Fitting a nanobody to the loops and helices of an SCP domain

The site on this SCP domain-containing protein from Paracoccaceae posed a mixed chemical problem. A loop bearing aromatic, acidic and small residues lay beside polar helices and partly hydrophobic strands, so a binder had to cover greasy patches while satisfying the charges and backbone groups between them. All structures and outcomes here came from computation, not experiment.

Target sequence: MRGLVLALCLVAAPAAAWEPLNTYREGQGLAPLERAPALEEMAARHASDMAEKGYFDHVSPDGRGLTERARAVGYRYCNLAENIALGQRSPGEVFASWRNSTPHRENMRLAEVTEYGLARAQGDYWVLVLGRPGC

Starting nanobody: QVQLVESGGGLVQPGGSLRLSCAASGSISSMSGVGWYRQAPGEQRESVASMFILGRTYYADSVKGRFTISRDNAKNTVALQMNSLKPEDTAVYYCHARKLLAVGGEDYWGQGTQVTVSS

The predicted pose of the binder on its target:
Amino acid sequence: MRGLVLALCLVAAPAAAWEPLNTYREGQGLAPLERAPALEEMAARHASDMAEKGYFDHVSPDGRGLTERARAVGYRYCNLAENIALGQRSPGEVFASWRNSTPHRENMRLAEVTEYGLARAQGDYWVLVLGRPGC
Amino acid sequence: QVQLVESGGGLVQPGGSLRLSCAASGSISSMSGVGWYRQAPGEQRESVASMFILGRTYYADSVKGRFTISRDNAKNTVALQMNSLKPEDTAVYYCHARKLLAVGGEDYWGQGTQVTVSS
């Protein structure tokens, strides 16, 4: 009951109603995730870097991965996961693609995460970061 | 499992050219990225040139206009044409291939080939 109260503040209802991720999680018996500005910034930076440098990977050409990107925005985490996609034209389309891929779907079903950030960069680069802060 | 073997390194004068080649034991056509990194003494390994999804390429600013990456899927090779070489290009050059997985990925590295640019 506590998470639903938080979702009813200024942003929670539109996020739960609009975001296919939380609709999917609730249908699976999982807690909805909160949008986190730090995770959105992480996702946006990586999506933009991929678009600018023309690569598509969880690891940038200089060898930096998800944990280095979390450190760069000051996100202290207990858990992190990431889905990336290229070419989908809407959040609904990208969610459907991830749902149809078992390893991407399993990330979206992680019980140990509490927050997310989703971003899209030019060229339809998508990044979803999932996390649990406080470690 | 992919193994990568570099060739073509050596000693060259400033302004000269070298062509590095990398032979792969397995298919590189399905890799999310193939390319070249280098490491000079006392420095971190850095990306030099890569070919990514749909043939898009990346070049480090320090080599743009001088280096050209190419790949031959039939021969399963990746090449780096290095022109107008400078002493700053002295490094061990590594062939690299990346297989993207939905979660994480796999990196394959060659053993490296020395390039020395000196008069």
């Amino acid at each position: 009951m506590r998470g639903l109260v938080l979702a009813l503040c200024l942003v929670a209802a539109p996020a739960a109603a609009w975001e296919p991720l939380n609709t999917y999680r609730e249908g699976q018996g999982l807690a909805p995730l909160e949008r986190a500005p730090a995770l959105e910034e992480m996702a946006a930076r990586h999506a933009s870097d991929m678009a600018e440098k023309g690569y598509f990977d969880h690891v940038s050409p200089d060898g930096r991965g998800l944990t280095e990107r979390a450190r760069a925005v000051g996100y202290r985490y207990c858990n992190l996961a990431e889905n990336i996609a290229l070419g989908q034209r809407s959040p609904g389309e990208v969610f459907a693609s991830w749902r149809n891929s078992t390893p991407h779907r399993e990330n979206m079903r992680l019980a140990e995460v509490t927050e997310y950030g989703l971003a899209r960069a030019q060229g339809d680069y998508w990044v979803l970061v999932l996390g649990r802060p406080g470690c | 499992q992919v193994q990568l073997v570099e060739s073509g390194g050596g000693l060259v004068q400033p302004g000269g050219s070298l062509r590095l080649s990398c032979a792969a034991s397995g298919s590189i056509s399905s890799m999310s990225g193939v390319g070249w990194y280098r490491q000079a003494p006392g420095e971190q390994r850095e990306s030099v040139a890569s070919m990514f999804i749909l043939g898009r390429t990346y070049y480090a600013d320090s080599v743009k206009g001088r280096f050209t990456i190419s790949r031959d899927n039939a021969k399963n090779t990746v090449a780096l044409q290095m022109n107008s070489l400078k002493p700053e290009d002295t490094a061990v050059y590594y062939c690299h291939a990346r297989k993207l997985l939905a979660v994480g990925g796999e990196d394959y590295w060659g053993q490296g080939t020395q390039v020395t640019v000196s008069s």

Both chains were numbered sequentially, without an antibody scheme. At the start, the binder's CDR2 lay against target G54, Y55 and P61, while S32 in CDR1 and R98 in CDR3 held target D57. The rest of the CDR3 contact ran from target F56 to P103 and H104. Each step was compared with the incumbent, the best design up to that point.

Step 1, G33S + F52Q + V103Q, far outperformed the starting design in the predictions. In CDR3, Q103 kept the valine's packing on target P103 and added a hydrogen bond to its backbone, while binder L100 and L101 gained contacts with target H58. In CDR2, Q52 retained the phenylalanine's contact with target Y55 but lost P61. Position 33 in CDR1 had no lasting contact either way. The extra hydrogen bonding may have helped, though no swap was isolated. All three were carried forward.

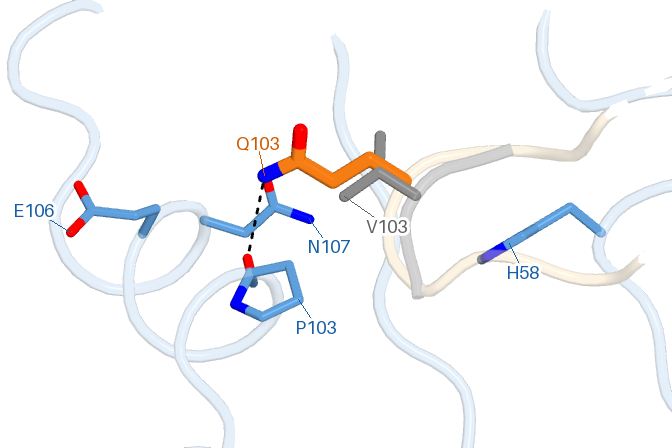
V103Q beside target H58, P103, E106 and N107, with the old side chain gray, the new one orange and target residues blue. The close-ups each come from a single predicted structure, whose polar contacts are dashed; the text counts only contacts that most of the models share.

In step 2, R56K alone was predicted to bind far less tightly than the incumbent. The CDR2 arginine had hydrogen-bonded to the backbone of target E52 and rested against K53 and G54; with lysine, the complex could not be modelled reliably. Since the charge was preserved, the arginine's reach and flat, multi-donor guanidinium group probably mattered.

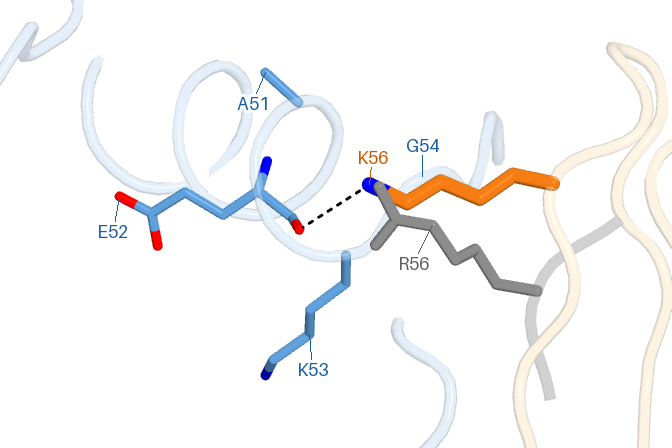
R56K with target A51, E52, K53 and G54.

Once L100E was introduced in step 3, the modelled interaction weakened sharply. The CDR3 leucine had nestled against target F56, D57, H58 and I84, and the variant found no dependable placement. A carboxylate was probably costly to bury against hydrophobic side chains, particularly next to an aspartate.

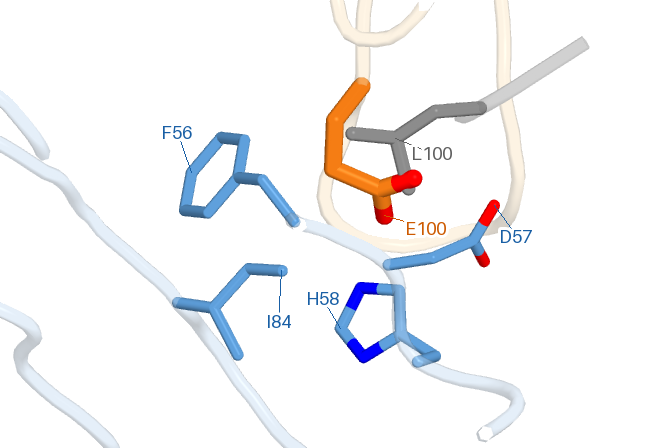
L100E with target F56, D57, H58 and I84.

Step 4, S32I + Y58F + R98D, rendered the binder much less potent in the model, with no trustworthy pose. Binder S32 had hydrogen-bonded to target D57, and R98 had formed a salt bridge with it while touching V59. In CDR2, Y58 had bonded to the backbone of target K53 and G54 and packed against K53 and P61. The swaps removed two hydroxyls and put an acid where an acid's partner had been, any of which could have hurt.

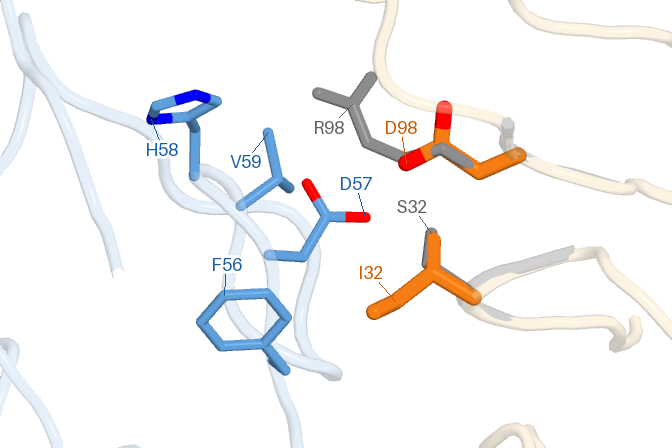
R98D and S32I, overlaid on the earlier pose, with target F56, D57, H58 and V59.

The model suggested that step 5, L54F + L101F + Q103V, greatly hindered recognition. Binder L54 in CDR2 had lain against target G54, Y55 and Y125, L101 had made a backbone hydrogen bond to target H58, and Q103 had bonded to target P103. Two larger rings may have crowded the loops, and valine could not supply a side-chain hydrogen bond, but the variant's placement was too uncertain to tell.

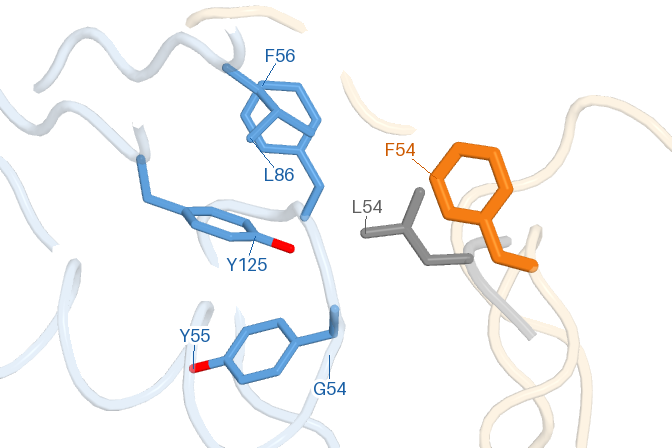
L54F, overlaid on the earlier pose, with target G54, Y55, F56, L86 and Y125.

Step 6, S32A + L100I + G104L, fell far short of the incumbent in the predictions and gave no convincing complex. Alanine lacked the hydroxyl that binder S32 had offered target D57, and isoleucine moved the branch point of the side chain lying on target F56 and I84. G104 in CDR3 had only grazed target H58, though its flexibility may have served the loop.

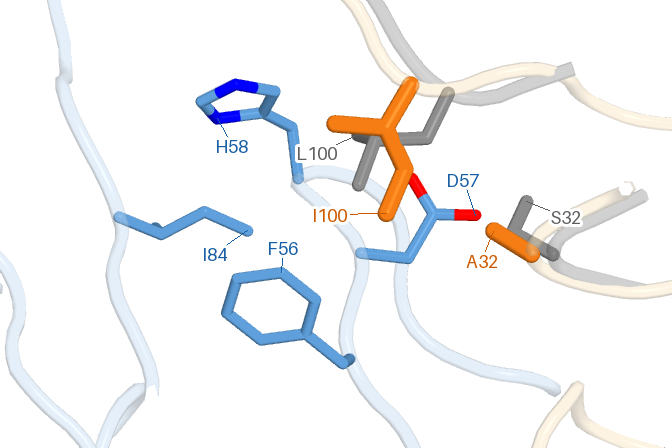
L100I and S32A with target F56, D57, H58 and I84.

In step 7, R56T + Y58N + A102I was expected to bind much less tightly. No reliable arrangement emerged. Threonine and asparagine were probably too short to reach the target backbone from E52 to G54 as the CDR2 arginine and tyrosine had. In CDR3, A102 had bonded through its backbone to target H58 while fitting against P103 and H104, where isoleucine may have been too bulky.

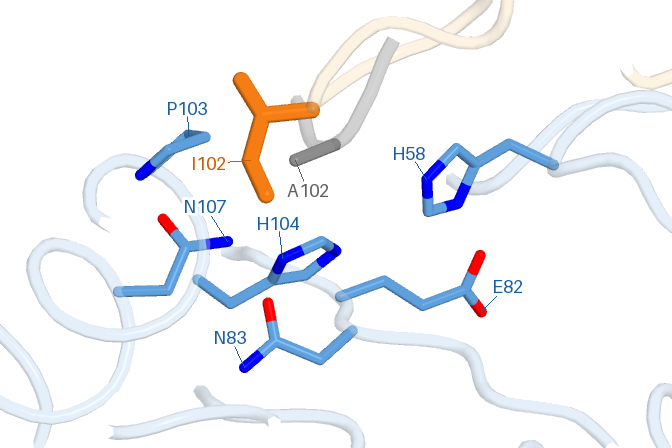
A102I with target H58, E82, P103, H104 and N107.

With Q52N + L54N + Q103T in step 8, the computed interaction became far weaker. Binder Q52 and L54 had shared target Y55, with the leucine also reaching G54 and Y125, and binder Q103 had bonded to the target's P103 backbone. The variant had no credible pose. Two short amides may have covered the aromatic patch poorly, but the threonine's role could not be separated here.

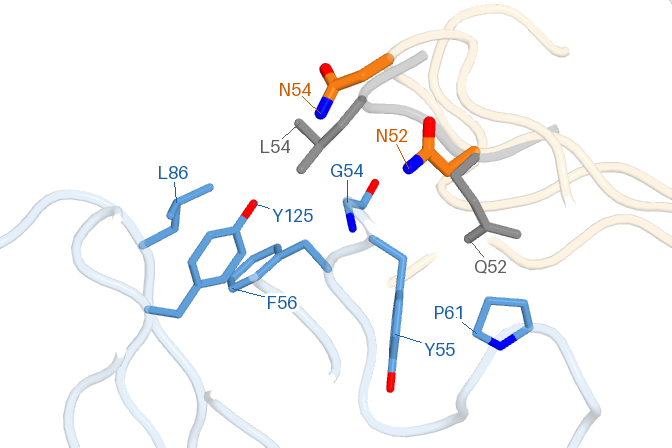
Q52N and L54N, overlaid on the earlier pose, with target G54, Y55, F56, P61, L86 and Y125.

Step 9, L54F + R98G + L100R, left the binder far less potent by prediction, and its position unresolved. Glycine removed the side chain that had paired with target D57, arginine brought a charge to the leucine's seat on target F56 and I84, and phenylalanine added bulk near target Y55. A positive charge two positions along evidently did not rescue this combination.

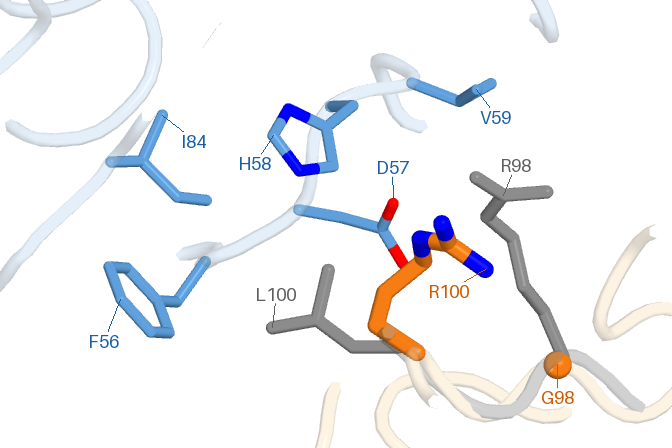
L100R and R98G, overlaid on the earlier pose, with target F56, D57, H58, V59 and I84.

In step 10, the model indicated that Q103T greatly enhanced recognition. Threonine kept the packing on target P103 but gave up the glutamine's hydrogen bond to its backbone, so the contacts did not explain the gain. That bond was apparently dispensable, and the asparagines became the likelier culprits in step 8. The T103 design became the incumbent.

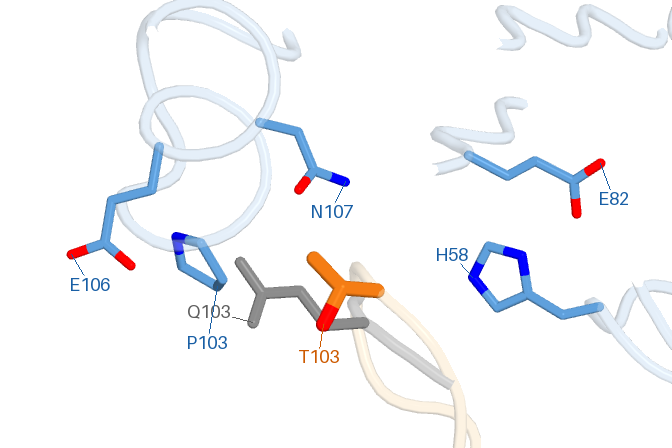
Q103T with target H58, E82, P103, E106 and N107.

Step 11, A102N, was predicted to underperform the new incumbent by a wide margin. The alanine had fitted against target P103 and H104, its backbone bonded to H58, whereas the asparagine variant could not be placed with confidence. Together with the isoleucine in step 7, this suggested little room for a larger side chain, polar or not.

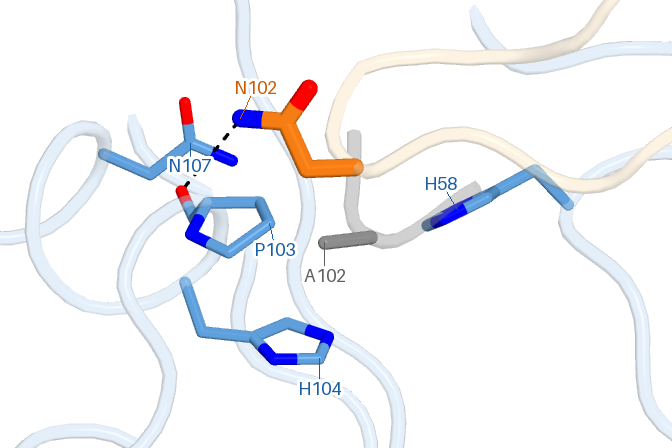
A102N with target H58, P103, H104 and N107.

The step 12 variant, S33G + Q52I + L54N, was computed to bind far less tightly and lacked a settled pose. Binder S33 had made no persistent contact, Q52 had touched target Y55, and L54 had by then covered target G54, Y55, F56 and Y125. Losing the leucine's hydrophobic surface was a plausible cause, although the other swaps could have altered the loops.

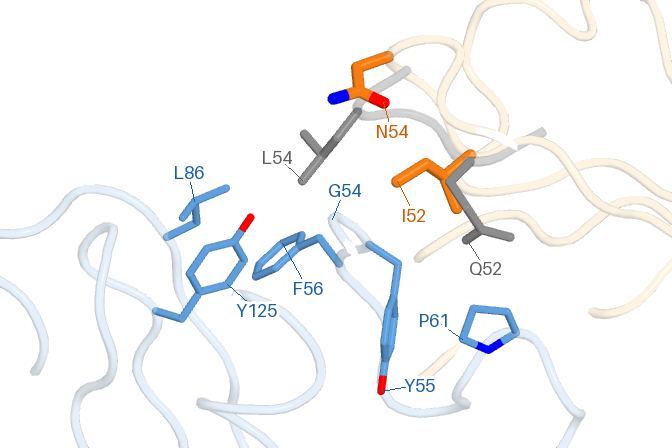
Q52I and L54N, overlaid on the earlier pose, with target G54, Y55, F56, P61, L86 and Y125.

Once V34I + L100Y + T103Q was introduced in step 13, the predicted interaction strengthened. Binder Y100 kept the leucine's contacts with target F56, D57 and I84, added H58 and hydrogen-bonded to H104, its ring and hydroxyl plausibly suiting a hydrophobic patch with a polar edge. Binder Q103 regained its bond to the target's P103 backbone and now also bonded to E106 and N107. Position 34 in CDR1 stayed clear of the target. As glutamine had lost to threonine on its own, the gain probably depended on its companions. All three were kept.

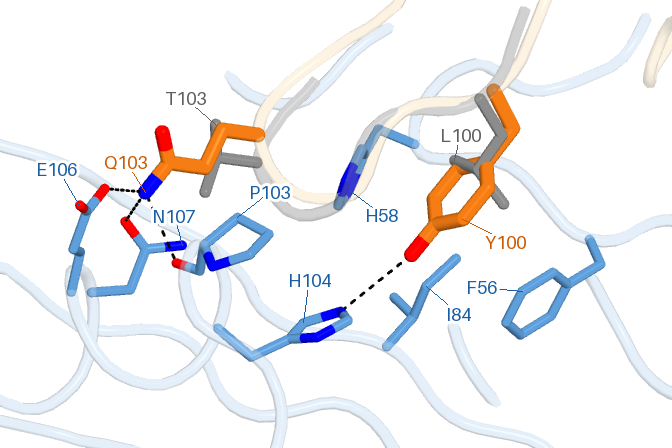
L100Y and T103Q with target F56, H58, I84, P103, H104, E106 and N107.

Step 14, Q52L + L54N + Y100L, made the binder much less potent in the model. Binder Q52 had been lying against target Y55 and P61, and L54 against G54 and Y55, while Y100 supplied the bond to target H104 that leucine could not. No dependable complex resulted. Leucine at 100 had supported a pose before, which cast suspicion on the CDR2 swaps, though N54 was never tested alone.

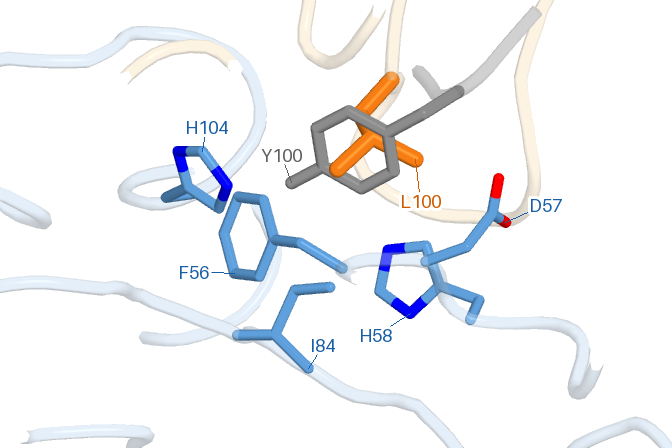
Y100L with target F56, D57, H58, I84 and H104.

For step 15, S32D + L101I + G104R, the model pointed to severely hindered recognition and offered no firm placement. Aspartate at the serine's position would have faced target D57, probably with repulsion. Binder L101 had bonded to target H58 through its backbone, and G104 had only brushed target D57 and H58, so those swaps may have acted on the shape of CDR3.

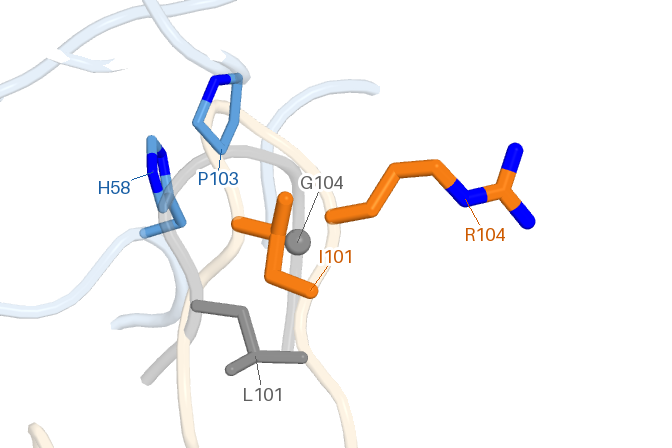
L101I and G104R with target H58 and P103.

Step 16, Q52F + Y100L + Q103V, ranked far below the incumbent in predicted binding. Binder F52 touched target Y55 and P61 as the glutamine had. L100 kept the tyrosine's packing but lost the bond to target H104, and V103 lost every hydrogen bond of the glutamine, only skimming target H58, P103 and N107. Elsewhere, binder L54 shifted from target G54 and Y55 to L86, and framework S47 lost contact with target D62. The lost polar contacts were a likely cause, and S33 and I34 did not sustain the gain with these starting residues restored.

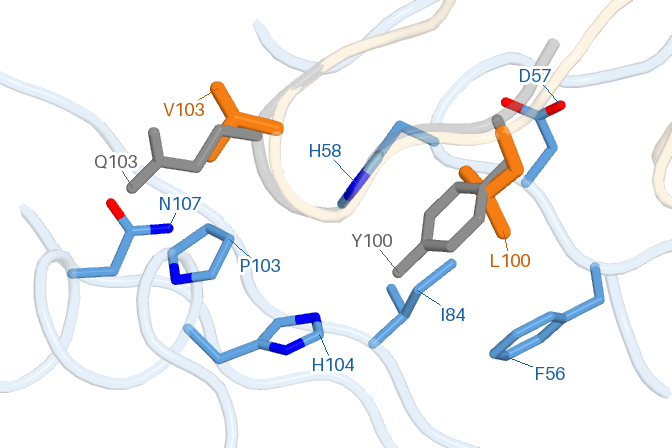
Y100L and Q103V with target F56, D57, H58, I84, P103, H104 and N107.

The best design overall came from step 13 and carried G33S + V34I + F52Q + L100Y + V103Q. It was predicted to bind far better than the start, with a confidently modelled interface.

Final nanobody: QVQLVESGGGLVQPGGSLRLSCAASGSISSMSSIGWYRQAPGEQRESVASMQILGRTYYADSVKGRFTISRDNAKNTVALQMNSLKPEDTAVYYCHARKYLAQGGEDYWGQGTQVTVSS

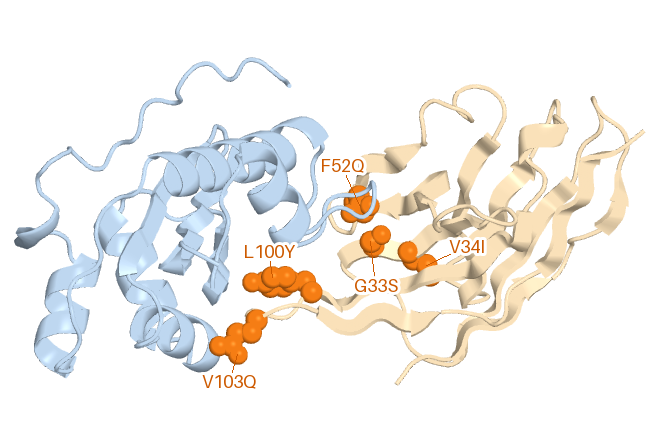
The whole final complex, with the target pale blue, the binder pale orange and side chains differing from the start as orange spheres.

The predictions favored a binder that met target D57 with a small hydroxyl at 32 and arginine at 98, and presented the CDR3 backbone at 101 and 102 to target H58. Position 100 suited a hydrophobic side chain against target F56 and I84, with the best design's tyrosine also reaching H104. Position 102 favored alanine. At 103, threonine was preferred alongside L100, while glutamine bonded to the target helix alongside Y100 and I34. In CDR2, the clearest preference was arginine at 56 for the target's E52 backbone. Q52, L54 and Y58 covered the target loop from G54 to D62, joined by framework S47, although none was tested singly.

The single swaps argued against lysine at 56, an acid at 100 and asparagine at 102. Less certainly, the combined swaps argued against acids facing target D57, a short polar residue or a larger ring at 54, and replacing G104.